Mutating a minibinder against an ASCH domain-containing protein

The target is an ASCH domain-containing protein from the Bacteroidota/Chlorobiota group.

Target sequence: METLDFETNWNGGKLNMDCFTTFRLHNPKKYAVGNSLIISLKGTPIKEAIIMQIKKVKLSEVNEFMAHIDTGYNREEFAKIVKKMYKNIENIENQDFDFMLLKTTRKIPTLFEKD

Starting binder: DDVEEILAFAKENGISVEELLMQAMWEYMFSNDDDDEKLLKIIEILYDAYEEETGADDKQLKNKKKLIKLFKKRVAAKKKKKAAQ

All structures and effects described here are computational predictions, not measurements.

1. Q: Binder E18, in helix 2, touches target M17 and hydrogen-bonds to the backbone of D18 and C19, close to D18's negative charge. Binder M29 touches target N63, F65, M66, I69 and F99. Would E to N at position 18 and M to I at position 29 change predicted binding?

A: Yes, it strengthens, and this mutant becomes the incumbent, the design to beat. N18 keeps target M17 and the C19 bond, while I29 retains only F65 and I69. Relief of charge repulsion may help, though neither mutation is tested alone.

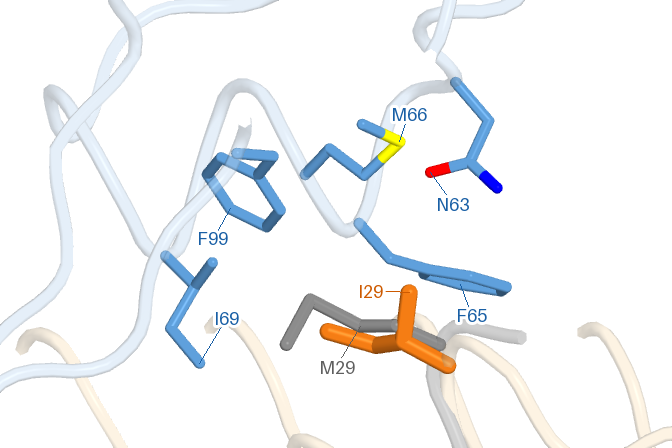
M to I at position 29 near target F65, M66 and I69, with old side chains gray, new ones orange and target residues blue in all close-ups. Each close-up shows one of several predicted models, with close polar atoms joined by dashes; a bond that most other predictions lack is treated as absent in the text.

2. Q: In helix 4, binder N63 hydrogen-bonds to target N11, and binder R74 rests on target F65. With N to K at position 63 and R to Y at position 74, is binding expected to hold, rise or fall?

A: It is likely to fall, so the incumbent stays. Y74 still meets target F65, but K63 touches N11 without hydrogen bonds, a possible cost.

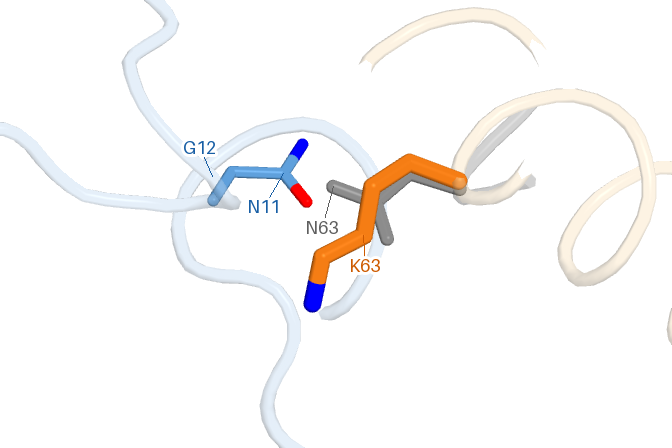
N to K at position 63 near target N11 and G12.

3. Q: Binder W26, in helix 2, spreads over target strand residues including Q53, K55, F99 and L101. Binder loop residue N32 has no stable contact, and N63 bonds to target N11. What's the likely effect of W to V at position 26, N to S at position 32 and N to K at position 63?

A: No real change is predicted, and the incumbent stays. V26 keeps only target F99 and L101, S32 stays free, and K63 again loses the bonds. Binder I29 and F30 pick up target M66 and V57, respectively, but the contacts hardly explain such tolerance.

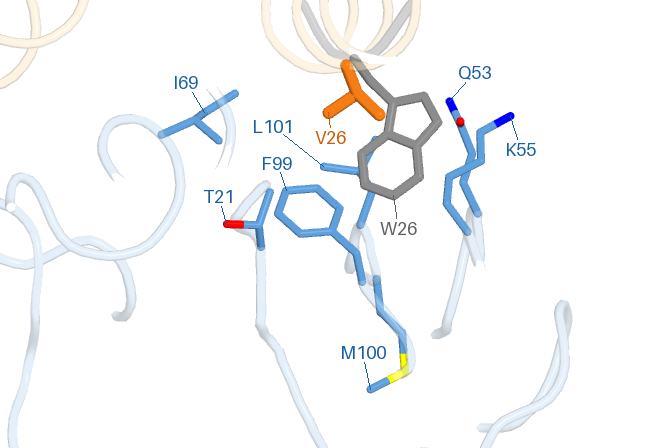
W to V at position 26 near target Q53, K55, F99 and L101.

4. Q: In helix 4, binder K66 grazes target H68 and G72, and binder F71 lies against F65. Do K to Y at position 66 and F to L at position 71 bring stronger predicted binding?

A: No, it weakens, and both are dropped. Y66 meets target H68 and L71 keeps F65. Losing ring-to-ring packing may matter, as may contacts lost elsewhere, including binder Q60's bond to target N11.

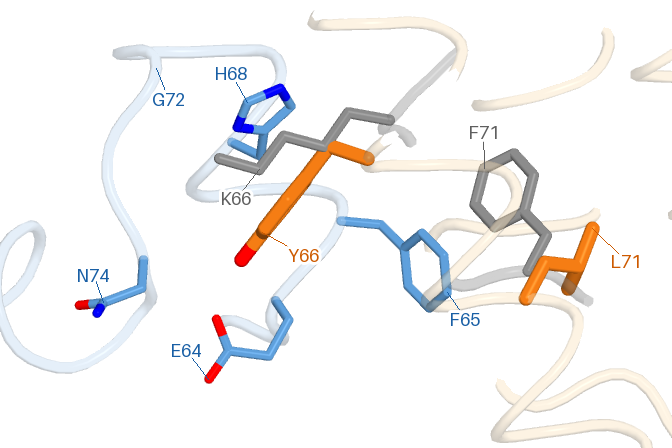
K to Y at position 66 and F to L at position 71 near target F65, H68 and G72.

5. Q: Binder F30, in helix 2, sits against target K55, M66 and F99, while binder K66 grazes H68 and G72, and R74 touches F65. What happens to affinity with F to H at position 30, K to R at position 66 and R to E at position 74?

A: Predicted affinity falls; the incumbent stays. R66 gains hydrogen bonds to target H68 and G72, and E74 keeps F65, but H30 loses M66. A polar ring probably suits this greasy patch less well.

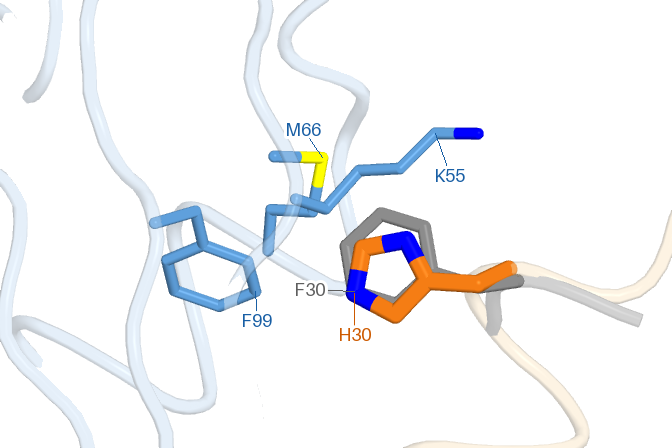
F to H at position 30 near target K55, M66 and F99.

6. Q: Binder loop residue S16 hydrogen-bonds to target D18, binder N18 bonds to the C19 backbone, and F30 covers K55, M66 and F99. Is binding worse or better with S to T at position 16, N to L at position 18 and F to W at position 30?

A: Worse, by prediction, so none is kept. W30 retains those target partners, but T16 and L18 lose their hydrogen bonds, suggesting that this loop edge prefers polar neighbors.

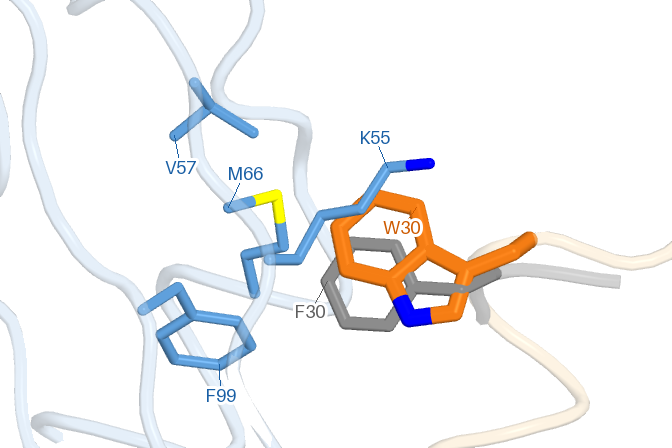
F to W at position 30 near target K55, V57, M66 and F99.

7. Q: In helix 4, binder L67 packs against target F65 and I69, and R74 against F65. Would L to D at position 67 and R to I at position 74 alter predicted binding?

A: Yes, it weakens, and the incumbent stands. I74 keeps target F65, but D67 only brushes H68 and I69. A short, charged side chain is probably a poor cover for this hydrophobic helix face.

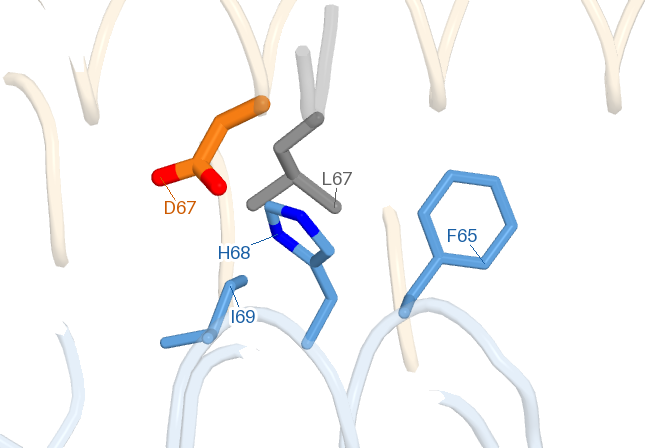
L to D at position 67 near target F65, H68 and I69.

8. Q: Binder S16 bonds to target D18, Q23 in helix 2 bonds to target Q53 and touches L101, and L70 in helix 4 touches target F65 and H68. Should S to N at position 16, Q to M at position 23 and L to Y at position 70 keep, gain or lose binding?

A: A large loss is predicted, and all are discarded. N16 still bonds to target D18, but M23 loses the Q53 bond and Y70 has no stable contact. Either loss could contribute.

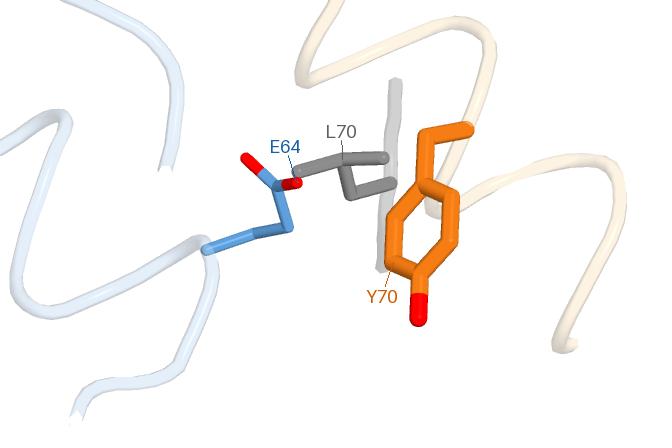
L to Y at position 70 near target E64, with the old binder laid onto the new pose.

9. Q: Binder F30 covers target K55, M66 and F99, Y50 in helix 3 touches target M17, and binder N63 bonds to N11. What's the likely effect of F to L at position 30, Y to F at position 50 and N to L at position 63?

A: A large predicted loss, leaving the incumbent in place. F50 keeps target M17, but L30 reaches only K55, and L63 cannot hydrogen-bond to N11. Lost hydrophobic packing at position 30 is a plausible contributor.

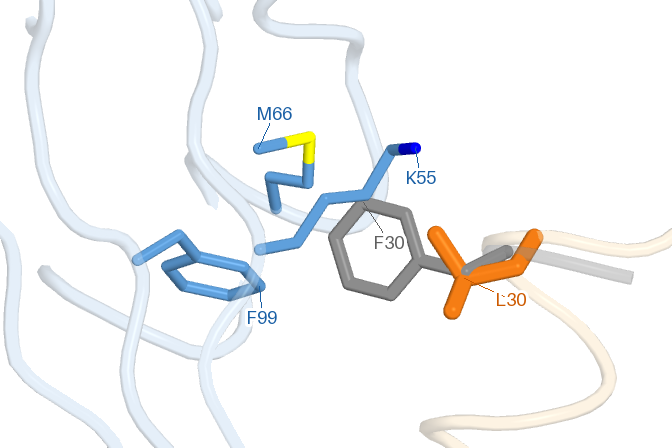
F to L at position 30 near target K55, M66 and F99.

10. Q: Binder F30 covers target K55, M66 and F99. In helix 4, binder Q60 bonds to target N11 and touches M17, and L70 touches F65 and H68. Do F to D at position 30, Q to H at position 60 and L to R at position 70 strengthen binding?

A: No, modelled binding weakens, and the incumbent stays. H60 bonds to the target G12 backbone, while D30 and R70 form salt bridges with target K55 and E77, respectively. These apparently fail to repay the lost hydrophobic packing.

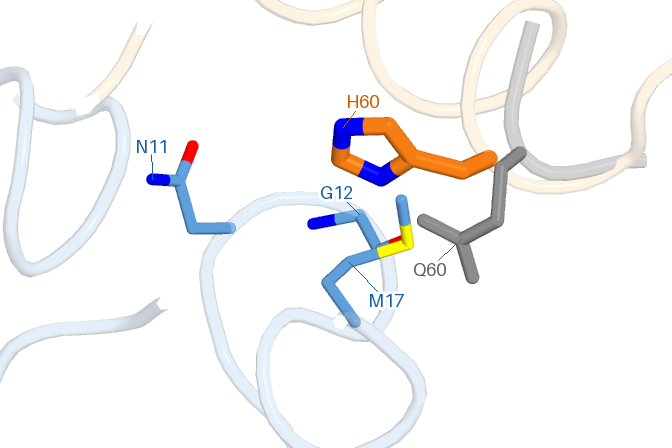
Q to H at position 60 near target N11, G12 and M17, with the old binder laid onto the new pose.

11. Q: Binder F30 covers target K55, M66 and F99, and binder L70 and F71 both touch F65. What happens to affinity with F to Y at position 30, L to M at position 70 and F to Y at position 71?

A: Predicted affinity falls, so none is kept. M70 and Y71 preserve target F65 contact, but Y30 holds only K55. Its hydroxyl may fit poorly beside M66 and F99.

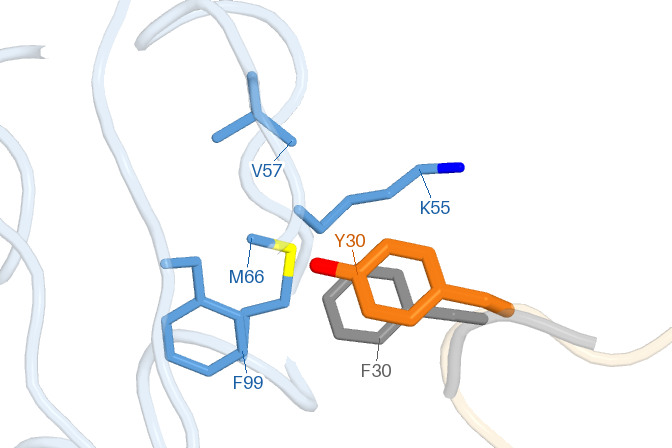
F to Y at position 30 near target K55, M66 and F99.

12. Q: Binder E19, in helix 2, forms a salt bridge with target K103, W26 spans the target's strands, and Y50 touches M17. Is binding worse or better with E to D at position 19, W to L at position 26 and Y to L at position 50?

A: It is predicted to be worse; the incumbent stays. D19 keeps the bridge, L26 loses target Q53 through K55 but reaches I69, and L50 leaves M17. Since mutant 3 tolerates a smaller residue at 26, position 50 may matter here.

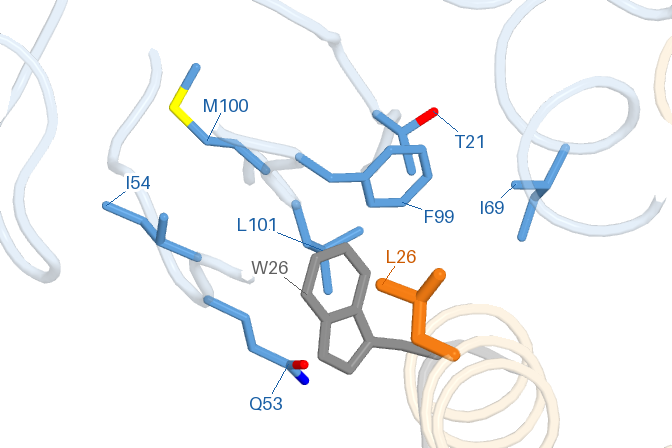
W to L at position 26 near target Q53, I69, F99 and L101.

13. Q: Binder E19 pairs with target K103, Y50 touches M17, and L70 touches F65 and H68. Would E to A at position 19, Y to H at position 50 and L to Q at position 70 change predicted binding?

A: Yes, it becomes far weaker, and all are dropped. A19 loses the salt bridge, H50 scarcely reaches target M17, and Q70 keeps only F65. Loosening several sites at once probably adds up.

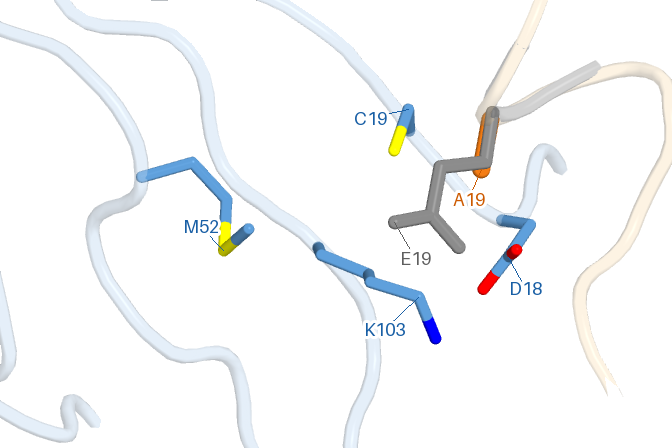
E to A at position 19 near target D18, C19 and K103.

14. Q: Binder S16 bonds to target D18, and binder N18 to the C19 backbone. With S to N at position 16 and N to L at position 18, is binding expected to hold, rise or fall?

A: It is likely to fall, and the incumbent stands. L18 packs against target M17, D18 and C19, but both hydrogen bonds vanish. As in mutant 6, packing seems a poor substitute for them.

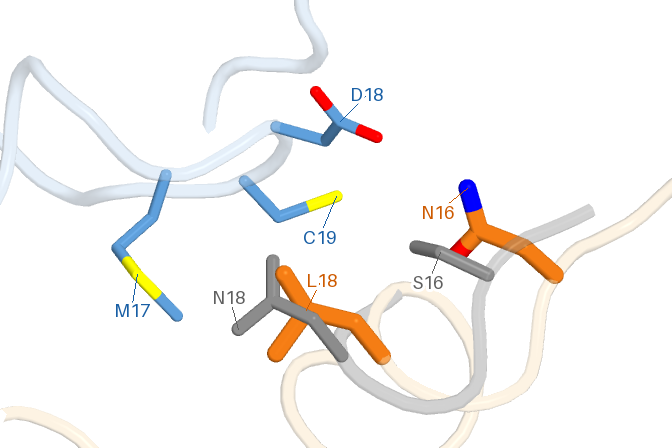
S to N at position 16 and N to L at position 18 near target M17, D18 and C19.

15. Q: Binder Y28 in helix 2 and L46 in helix 3 have no stable target contact, while R74 touches target F65. What's the likely effect of Y to F at position 28, L to A at position 46 and R to Y at position 74?

A: A predicted gain, making this the incumbent. A46 remains out of contact, while F28 and Y74 both meet target F65. Added aromatic packing may help, though Y74 also appears in the unsuccessful mutant 2.

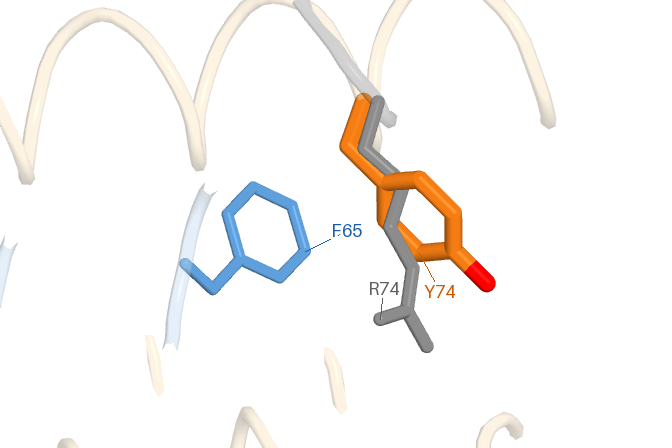
R to Y at position 74 near target F65.

16. Q: Binder I15 in a loop and D58 in helix 4 lack stable contacts, while Y50 touches target M17. Do I to M at position 15, Y to F at position 50 and D to Q at position 58 strengthen binding?

A: Yes, predicted binding is stronger, and all carry forward. F50 keeps target M17, and M15 and Q58 stay out of contact. Binder N18 now bonds to the target D18 side chain, and M22 regains F20. The benefit may be indirect, and F50 alone cannot claim it.

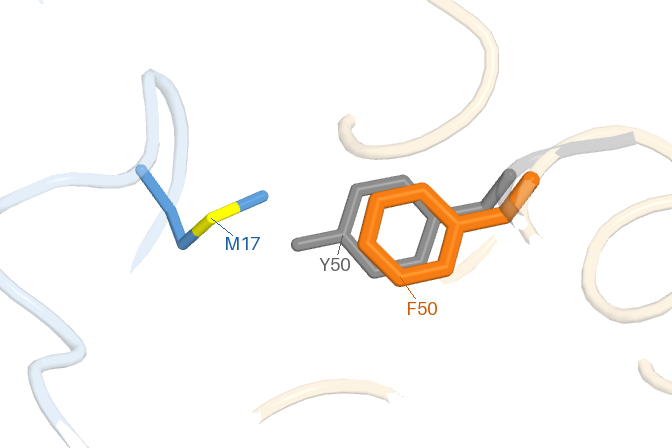
Y to F at position 50 near target M17.

17. Q: Binder W26 spans the target's strands, L39 in helix 3 has no stable contact, and K59 in helix 4 touches target G12. What happens to affinity with W to V at position 26, L to I at position 39 and K to V at position 59?

A: Predicted affinity falls sharply, and the incumbent stays. V26 retains only target L101, I39 stays free, and V59 keeps G12. Unlike in mutant 3, F99 is lost and no neighbor picks up nearby packing, so the cost of valine may depend on context.

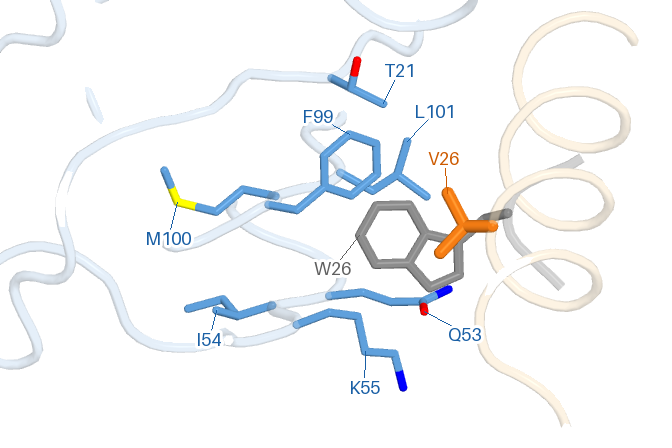
W to V at position 26 near target Q53, K55, F99 and L101.

The best design is mutant 16, which includes the mutations of mutants 1 and 15. It has a confidently modelled interface and is predicted to bind far better than the starting binder.

Final binder: DDVEEILAFAKENGMSVNELLMQAMWEFIFSNDDDDEKLLKIIEIAYDAFEEETGADQKQLKNKKKLIKLFKKYVAAKKKKKAAQ

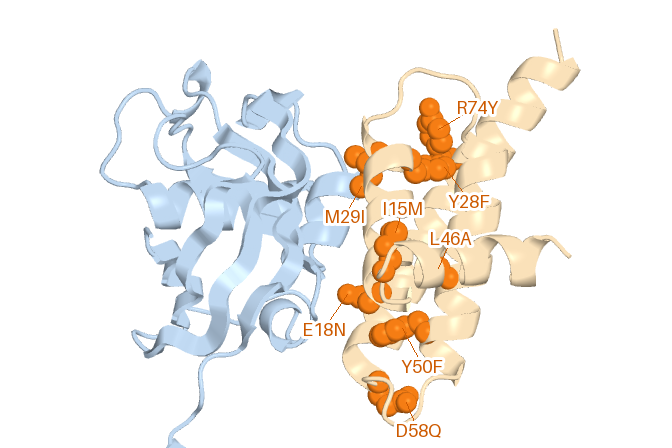
The final complex, with the target pale blue, the binder pale orange and side chains that differ from the start as orange spheres.

What does this target want? The predictions favor hydrophobic cover for target F65 and I69, supplied by binder M22, M25, F28, I29, L67, L70, F71 and Y74. They favor W26 across the strands and F30 against target K55, M66 and F99, with a ring at position 50 beside target M17. Around these, they favor polar side chains: binder S16 and N18 at target D18 and C19, an acid at position 19 for K103, Q23 for Q53, and Q60 and N63 at the N11 loop.

The predictions argue against an acid or leucine at position 18, a charge at 67, and replacing F30 or L70, even to gain salt bridges. Shrinking W26 is risky, though tolerated once. Because every mutant combines mutations, these preferences remain inferences.